# Reworking an antibody against an archaeal ArsR regulator

The starting design is an antibody Fv that rests both variable domains against an ArsR family transcriptional regulator from a Candidatus Woesearchaeota archaeon.

Target: MPVKRKYAELRRLLLENFSKGQKTVNQAATETGINWRTVDNHIIYLAGKGYLKEVFVSRYVKIYEITERGRTALAGGGV

Starting design: VH: EVQLVESGGGLVQPGGSLRLSCAASGFTISLDYISWVRQAPGKGLEWVSVIYFKGETNYADSVKGRFTISRHNSKNTLYLQMNSLRAEDTAVYYCARNLLSDRVWGQGTTVTVSS VL: DIVMTQSPSFLSASVGDRVTITCRASQGINVLVAWYQQKPGKAPKLLIYAASILKSGVPSRFSGSGSGTEFTLTISSLQPEDFATYYCQQNGFSPPWTFGQGTKLEIK

Backbone model:
């Protein structure tokens, strides 16, 4: 239970952060105060659920943008 | 498809007030973040204000304290309340959906601030 | 605030020409730049986002490049419908999302 609740809290924080505009993984980490590696892992989950989409990917930079499905999930209280 | 239609522009005296509307269709404005952007005659584009999904707002310094962005969710409509209007606020005002990959603009509504 | 500086402010060119418009950001913005086309009396139209990604439906003669502080929009072979004003905009994660001053592209 504690680990599951913590992951849900982090995912919601990240999705709320992306709801204010597209950004890199590093920018999301800086803004939320969450460790970069943890952010990257949760972004994989959020993208897999269709809540984020990749708008640019290179060797060094990944930029994501929230989807309508992501905004709907955020409004509904579940992530 | 996604559409934004601005209205409420007109002629107003300096110091006056005006409320702009932006009616959205094809998406739910309460689930998105939308900006007002303006363009003075013969000039470039200037971002004015944004309202985010959770209701947080931000403003350009040139309009802080005078303009208020808001929305009415059941009407799917965005508003810009403009108070203490100045000549330099004369512009075409656009509302714009802020998605990077699919940014959509309204047609604009004209505000003229003149004696 | 991030200042976006476009050059040139005016450009005179002929149909078939290759033109390049440059936009410089006052600080690093990664690839978070959009390019717009605007014709008189119309709203701006998105051409390119993330510095280099062409918006669906935009002709392939338009291309964008750059990262960090310097960005370019290129039109490889001008068409009559391309005579317009062009703007860059920085799309950083927080406002204000500032525009360049514009480049008016006129027929020679």
């Amino acid at each position: 239970m504690p680990v599951k609740r913590k992951y849900a809290e982090l995912r919601r924080l990240l999705l709320e952060n992306f709801s204010k505009g597209q950004k890199t993984v590093n920018q999301a980490a800086t803004e939320t105060g969450i460790n970069w590696r943890t952010v990257d892992n949760h972004i994989i989950y959020l993208a897999g659920k269709g809540y984020l989409k990749e708008v640019f990917v290179s060797r060094y930079v990944k930029i994501y943008e929230i989807t309508e499905r992501g905004r709907t999930a955020l409004a509904g209280g579940g992530v | 498809e996604v559409q934004l239609v601005e209205s409420g522009g007109g002629l107003v005296q300096p110091g006056g007030s005006l409320r702009l509307s932006c009616a959205a269709s094809g998406f739910t404005i309460s689930l998105d973040y939308i900006s007002w952007v303006r363009q003075a005659p013969g000039k470039g584009l200037e971002w004015v204000s944004v309202i985010y999904f959770k209701g947080e707002t931000n403003y350009a310094d040139s309009v802080k304290g005078r303009f208020t962005i808001s929305r009415h969710n059941s009407k799917n409509t965005l508003y810009l309340q403009m108070n203490s209007l100045r000549a330099e606020d004369t512009a075409v005002y656009y509302c714009a959906r802020n998605l990077l990959s699919d940014r959509v603009w309204g047609q604009g509504t004209t505000v003229t601030v003149s004696s | 605030d991030i200042v976006m500086t476009q050059s040139p402010s005016f450009l005179s060119a002929s149909v078939g020409d290759r033109v390049t418009i440059t936009c410089r950001a006052s600080q690093g913005i990664n690839v978070l730049v959009a390019w717009y086309q605007q014709k008189p009396g119309k709203a701006p139209k998105l051409l390119i986002y993330a510095a280099s990604i062409l918006k669906s439906g935009v002709p392939s003669r338009f291309s964008g490049s750059g990262s960090g502080t310097e960005f370019t929009l290129t039109i490889s072979s001008l068409q009559p419908e391309d005579f317009a004003t062009y703007y860059c905009q920085q799309n950083g994660f927080s406002p204000p999302w500032t525009f360049g001053q514009g480049t008016k592209l006129e027929i020679k």

Binder residues carry H: (heavy) or L: (light), and target residues have no prefix. Numbering is sequential along each chain.

The heavy chain meets Glu16, Lys20 and Arg71 on the target's helices and Glu65 on a strand. The light chain covers Phe56 and Ile63 and reaches the loop holding Gln22 and Lys23. Nothing here is measured: the structures are predictions, and every outcome is computed from them.

## Trial 1: H:Phe53Ile + H:Lys54Leu

Q: H:Phe53 touches Leu74, while H:Lys54 pairs with Glu16 near positive Arg12. What do two aliphatic replacements do?

A: They are expected to help, and this becomes the working design. H:Ile53 rests against Arg71, and H:Leu54 against Glu16 and Leu74. Added packing and relief from Arg12's repulsion may outweigh the lost salt bridge.

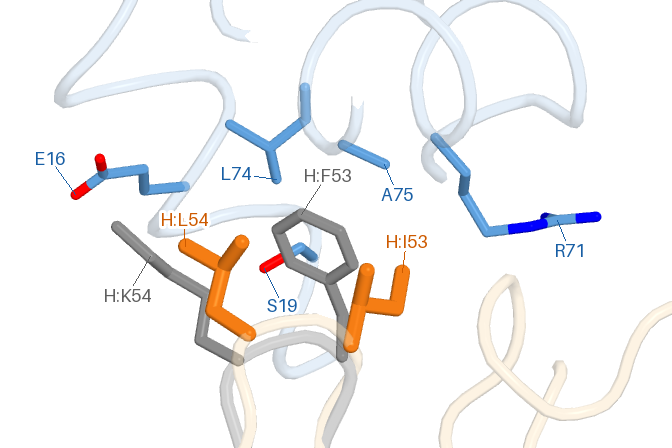
H:Phe53Ile + H:Lys54Leu, with old side chains gray, new ones orange, and target residues including Glu16, Arg71 and Leu74 blue. Each close-up shows one of several predicted models, with close polar atoms joined by dashes; the text counts only contacts that most of the models share.

## Trial 2: H:Leu100Ser + L:Asn91Ile

Q: H:Leu100 touches Gln22 and Val55, its backbone bonding to Glu65. L:Asn91 grazes Gln22. How do serine and isoleucine fare?

A: Little change is expected, so neither is kept. H:Ser100 trades packing for another hydrogen bond to Glu65, perhaps an even exchange.

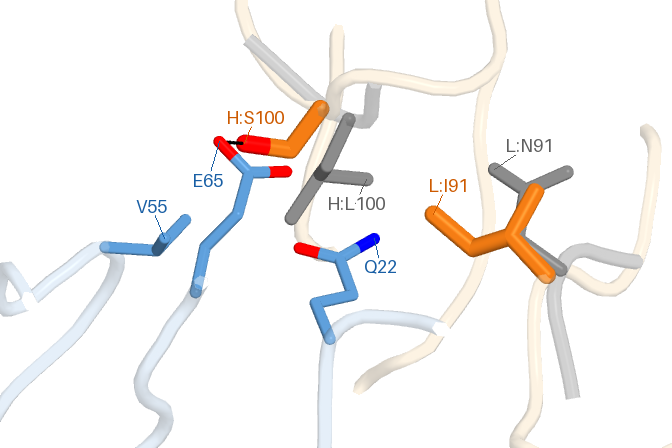
H:Leu100Ser + L:Asn91Ile with Gln22, Val55 and Glu65.

## Trial 3: H:Tyr33Leu + H:Tyr52His

Q: Both tyrosines lie against Lys20, and H:Tyr33 also meets Gly21. What if both shrink?

A: That is expected to hurt. Both replacements still reach Lys20, but the Gly21 contact goes, and they may cover this patch less closely.

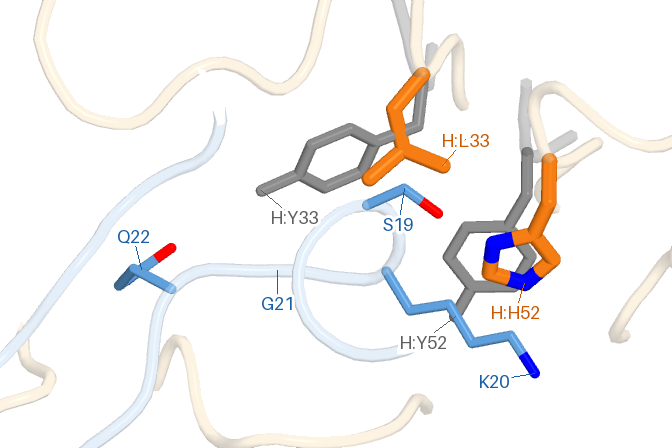
H:Tyr33Leu + H:Tyr52His beside Lys20 and Gly21.

## Trial 4: H:Leu31Ile + H:Leu100Phe + L:Ile53Arg

Q: H:Leu31's backbone bonds to Arg71, H:Leu100 meets Gln22, Val55 and Glu65, and L:Ile53 touches Phe56. What comes of replacing all three?

A: The expected effect is neutral, and the working design stands. H:Phe100 loses Val55 and L:Arg53 only brushes Phe56, but the backbone bonds to Arg71 and Glu65 survive, possibly cushioning the change.

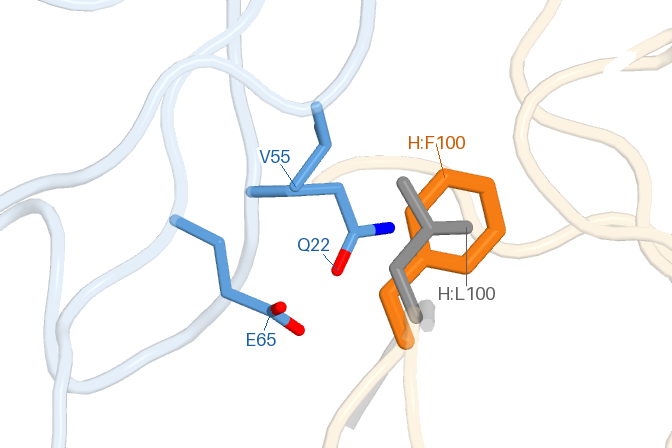
H:Leu100Phe with Gln22, Val55 and Glu65.

## Trial 5: H:Asp32Tyr + L:Gly92Asn

Q: H:Asp32 forms a salt bridge with Arg71, and L:Gly92 has no lasting contact. What do larger, neutral residues bring?

A: The pair is expected to help and is carried forward. H:Tyr32 lies against Arg71 and hydrogen-bonds to it, L:Asn92 bonds to Gln27, and positive H:Arg97 no longer sits close to Arg71. Either substitution could be responsible.

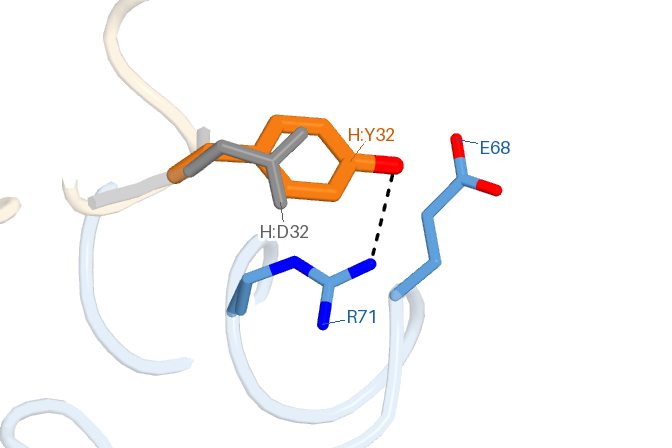
H:Asp32Tyr beside Glu68 and Arg71.

## Trial 6: H:Tyr52Ile + H:Leu100Val

Q: H:Tyr52 covers Lys20, while H:Leu100 contacts Gln22, Val55 and Glu65. How do smaller, beta-branched residues compare?

A: They are expected to hurt badly. H:Val100 keeps those partners and H:Ile52 still meets Lys20, but the salt bridge from H:Glu56 to Lys20 disappears. The tyrosine may help position that lysine.

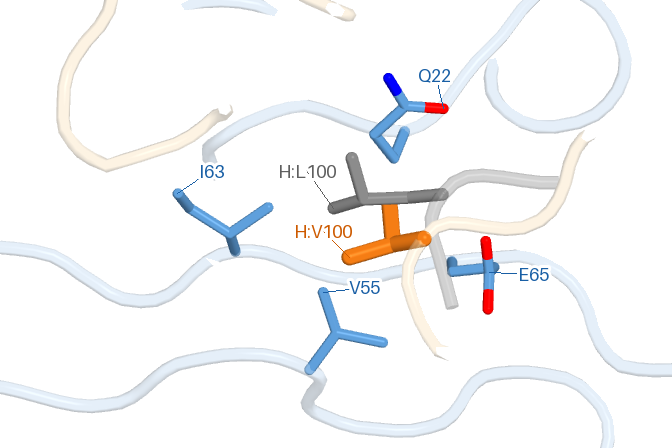
H:Leu100Val among Gln22, Val55, Ile63 and Glu65.

## Trial 7: H:Tyr52Asn + H:Leu100Gln + L:Phe93Met

Q: Those same heavy-chain residues turn polar, and methionine replaces L:Phe93, which touches Lys23 and Glu31. What follows?

A: The trio is expected to hurt greatly. The complex cannot be modelled reliably, so there are no contacts to explain why.

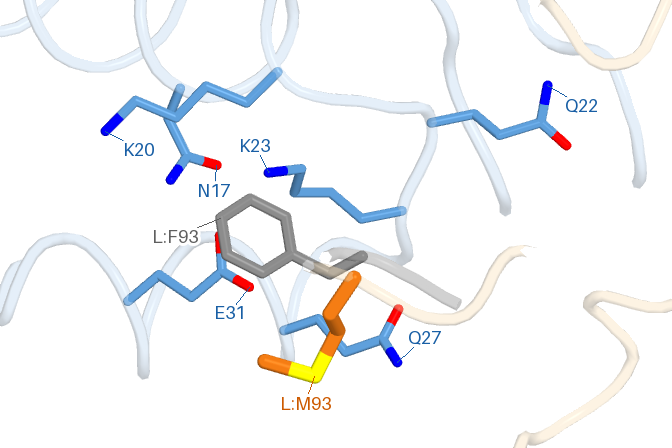
L:Phe93Met with Lys23, Gln27 and Glu31.

## Trial 8: H:Ser101Lys + L:Phe93Asp

Q: H:Ser101 hydrogen-bonds to Lys53 and Glu65, and L:Phe93 rests on Lys23 and Glu31. What happens when both become charged?

A: This is expected to help, and both join the working design. L:Asp93 makes a salt bridge with Lys23 and a backbone-to-backbone bond with Gln22, while H:Lys101 finds no stable partner. The gains plausibly outweigh serine's lost bonds and the aspartate's closeness to negative Glu31.

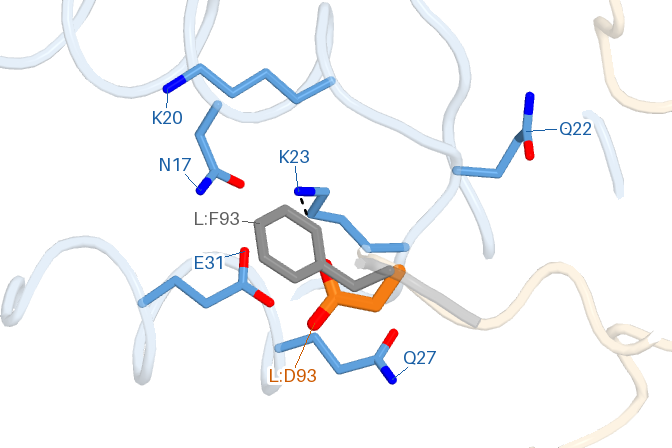
L:Phe93Asp with Gln22, Lys23, Gln27 and Glu31.

## Trial 9: H:Tyr33Gln + H:Leu100Ser + L:Asn91Ile

Q: H:Tyr33 touches Gly21 and bonds to Gln22. What does glutamine do there, alongside trial 2's substitutions near Gln22, Val55 and Glu65?

A: Together they are expected to help, so all three are kept. H:Gln33 and H:Ser100 only skim the target, but the backbones of H:Leu99 and L:Ile91 now bond to Gln22, and L:Tyr49 bonds to Glu65. Smaller side chains may let the loops settle differently. The working design has changed since trial 2, so H:Gln33 cannot take sole credit.

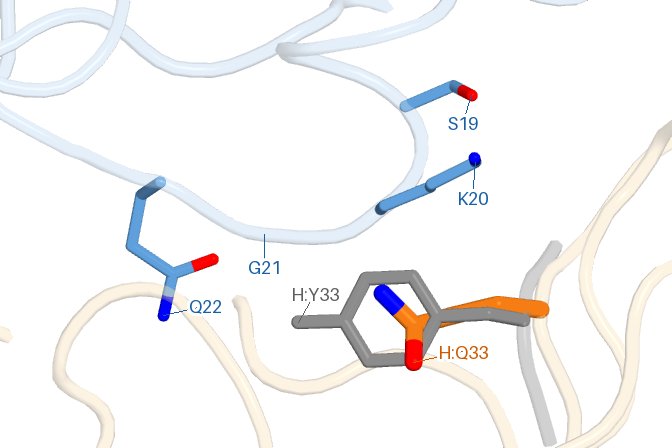
H:Tyr33Gln beside Ser19, Lys20, Gly21 and Gln22.

## Trial 10: H:Asp102Ile + L:Val33Leu

Q: H:Asp102 forms a salt bridge with Arg71, whereas L:Val33 has no regular target partner. How do isoleucine and leucine fare?

A: They are expected to hurt severely. Neither engages the target, and the H:Leu99–Gln22 and L:Tyr49–Glu65 bonds vanish. Losing the charge opposite Arg71 is a likely contributor.

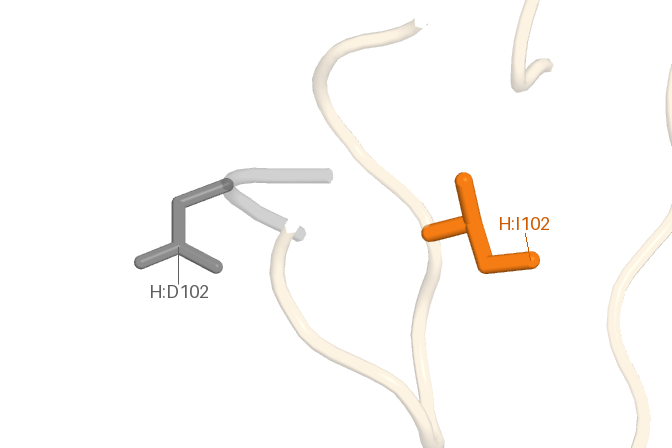
H:Asp102Ile, with the old binder overlaid on the new pose and no target residue near enough to draw.

## Trial 11: H:Leu31Ile + L:Val33Leu

Q: What if L:Val33Leu instead accompanies isoleucine at H:Leu31, whose backbone bonds to Arg71?

A: This pairing is expected to hurt, though less. H:Ile31 keeps its bond, yet the same bonds to Gln22 and Glu65 go. L:Leu33 may shift neighbouring residues indirectly.

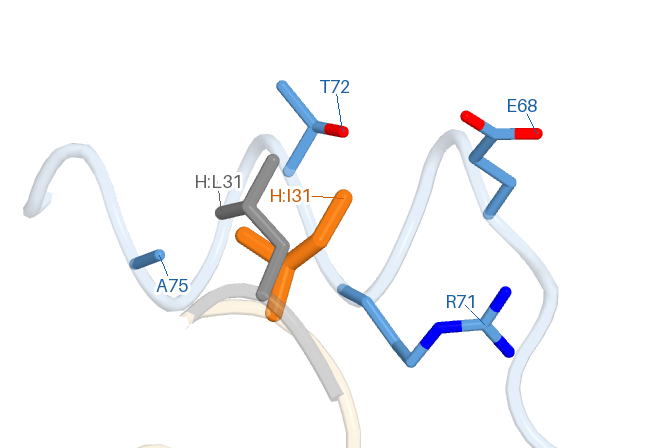
H:Leu31Ile with Glu68, Arg71, Thr72 and Ala75.

## Trial 12: H:Leu31Ile + H:Asp102Ile + L:Val33Leu

Q: What happens when all three combine, altering both H:Leu31 and H:Asp102 at Arg71?

A: The combination is expected to hurt badly. H:Ile31 holds its backbone bond, but the Arg71 salt bridge is gone. Only H:Asp102Ile separates this from trial 11, which supports a role for the aspartate.

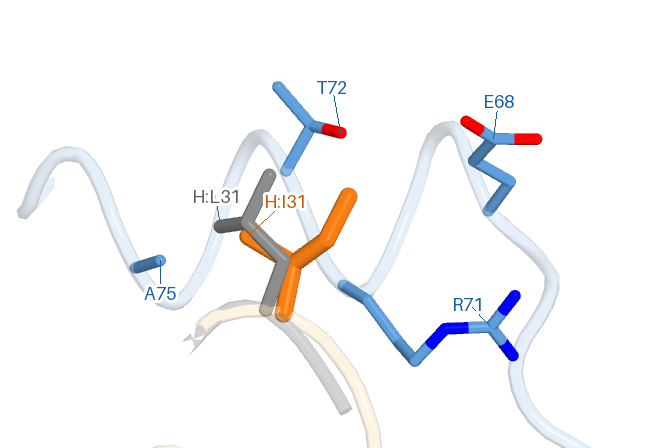
H:Leu31Ile near Arg71, Thr72 and Ala75.

## Trial 13: H:Asn98Gly + L:Lys55Gln

Q: H:Asn98 grazes Arg71, and L:Lys55 makes no consistent contact. What do glycine and glutamine change?

A: They are expected to hurt. Neither holds the target, and H:Leu99 and L:Tyr49 lose their hydrogen bonds to it. Glycine may loosen the third heavy-chain loop.

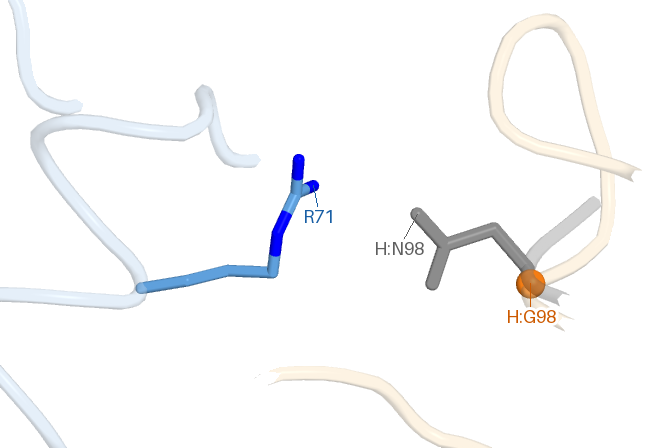
H:Asn98Gly beside Arg71.

## Trial 14: H:Tyr32Ile + H:Tyr52Phe + L:Tyr49Lys

Q: These tyrosines meet Arg71, Lys20 and Glu65, respectively. What does replacing them do?

A: It is expected to hurt a great deal. H:Ile32 and H:Phe52 retain their partners, but L:Lys49 misses Glu65 despite its opposite charge. That loss, with the broken bonds from H:Leu99 and L:Ile91 to Gln22, may explain the result.

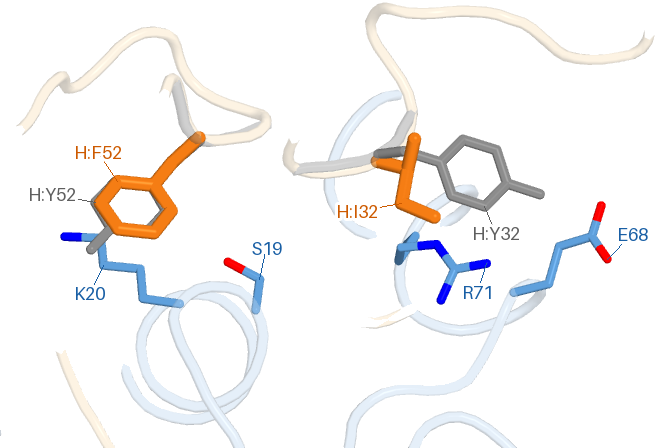
H:Tyr32Ile + H:Tyr52Phe with Ser19, Lys20, Glu68 and Arg71.

## Trial 15: H:Ile34Met + H:Asn98Gly

Q: H:Ile34 has no persistent contact, and H:Asn98 brushes Arg71. How do methionine and glycine do together?

A: This pair is expected to hurt sharply. The lost contacts match trial 13's, leaving the larger penalty unexplained.

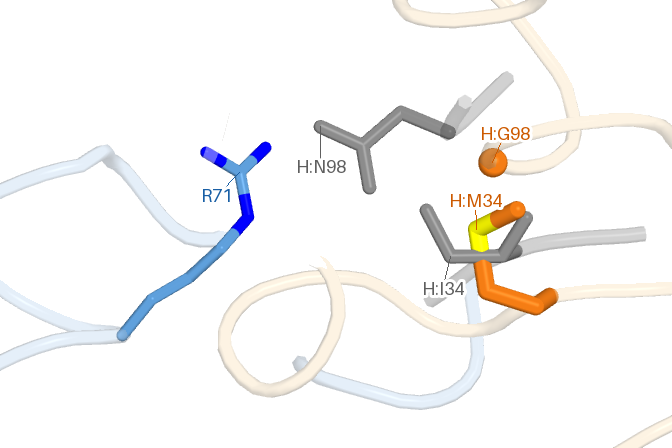
H:Ile34Met + H:Asn98Gly with Arg71.

## Trial 16: H:Tyr32Asp + H:Leu54Lys

Q: H:Tyr32 lies against Arg71, and H:Leu54 against Glu16 and Leu74. What if the starting residues return?

A: Reverting is expected to hurt. Neither original salt bridge re-forms, and H:Arg97 again approaches Arg71. Neutral packing seems to suit this pair of positions better.

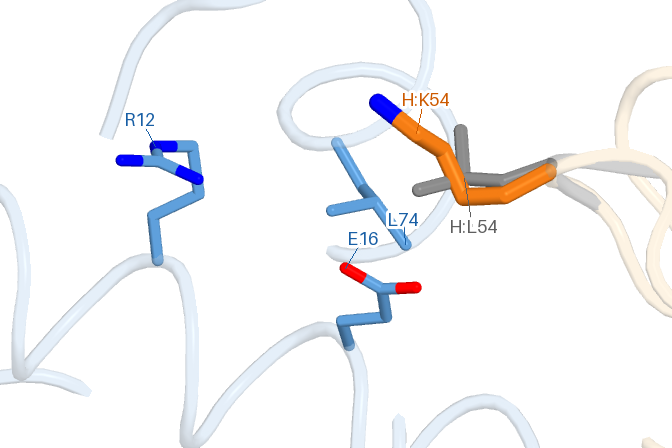
H:Leu54Lys with Arg12, Glu16 and Leu74.

## Trial 17: H:Leu31Tyr + L:Tyr49Trp

Q: H:Leu31 bonds to Arg71 through its backbone, and L:Tyr49 bonds to Glu65. What do bulkier aromatics offer?

A: No real difference is expected, and neither is adopted. H:Tyr31 exchanges its bond for contact with Thr72 and Ala75, while L:Trp49 still bonds to Glu65. Gains and losses apparently cancel.

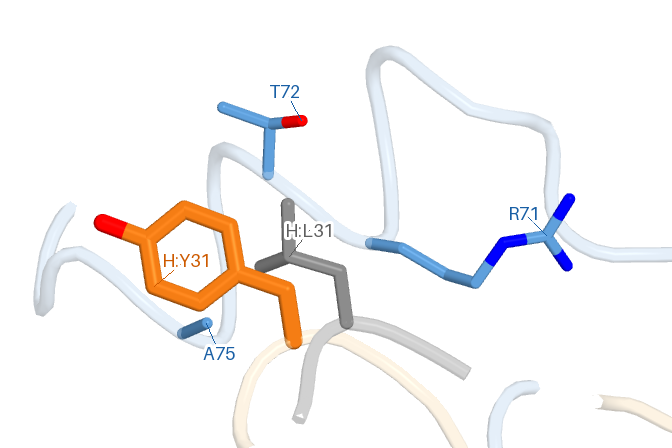
H:Leu31Tyr beside Arg71, Thr72 and Ala75.

## Trial 18: H:Ile53Leu + L:Asp93Glu

Q: H:Ile53 touches Arg71, while L:Asp93 bonds to Gln22 and pairs with Lys23. How do close chemical relatives compare?

A: They are expected to hurt greatly. H:Leu53 adds contact with Leu74 and Ala75, but L:Glu93 loses Gln22 and Lys23 while staying near negative Glu31. Glutamate may be too long for this site.

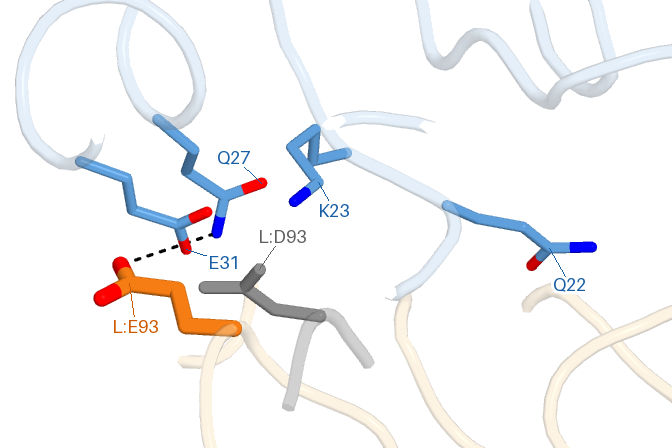
L:Asp93Glu with Gln22, Lys23, Gln27 and Glu31.

## The final design

The working design from trial 9 is the best overall, combining the substitutions of trials 1, 5, 8 and 9. It is predicted to bind far better than the start, with a confidently modelled interface.

Final design: VH: EVQLVESGGGLVQPGGSLRLSCAASGFTISLYQISWVRQAPGKGLEWVSVIYILGETNYADSVKGRFTISRHNSKNTLYLQMNSLRAEDTAVYYCARNLSKDRVWGQGTTVTVSS VL: DIVMTQSPSFLSASVGDRVTITCRASQGINVLVAWYQQKPGKAPKLLIYAASILKSGVPSRFSGSGSGTEFTLTISSLQPEDFATYYCQQINDSPPWTFGQGTKLEIK

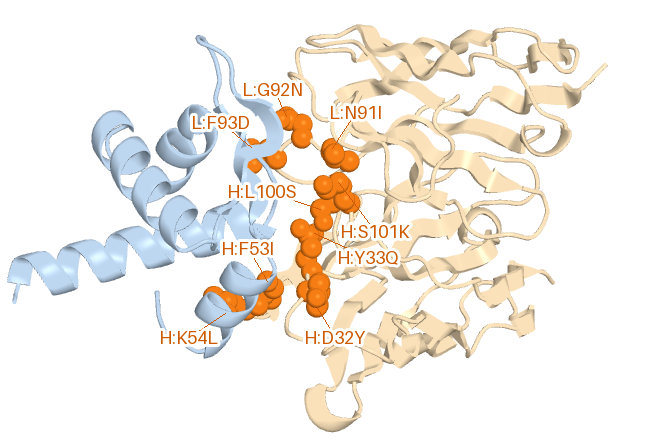
The final complex, with the target pale blue, the binder pale orange and the changed side chains as orange spheres.

## What this target wants

Most substitutions come in groups, so single-position preferences are inferences. Around Arg71, the predictions favor a negative charge at H:Asp102, with neutral packing from H:Tyr32 and H:Ile53, and hydrophobic H:Leu54 beside Leu74. At Lys20 they favor aromatic H:Tyr52 alongside acidic H:Glu56.

On the target's loop, they favor backbone bonds to Gln22 from H:Leu99, L:Ile91 and L:Asp93, whose short acidic side chain also pairs with Lys23. Polar L:Asn92 serves Gln27, and modest polar residues at H:33 and H:100 fit this arrangement. Glu65 suits an aromatic hydrogen-bond donor at L:49, while L:Val31 and L:Leu32 give Phe56 and Ile63 hydrophobic cover.

The predictions argue against removing the charge at H:102. They also disfavor every tested combination that replaces H:Tyr52, lengthens L:Asp93, puts glycine at H:98, or alters L:Val33 or H:Ile34, even though those last two make no lasting contact with the target.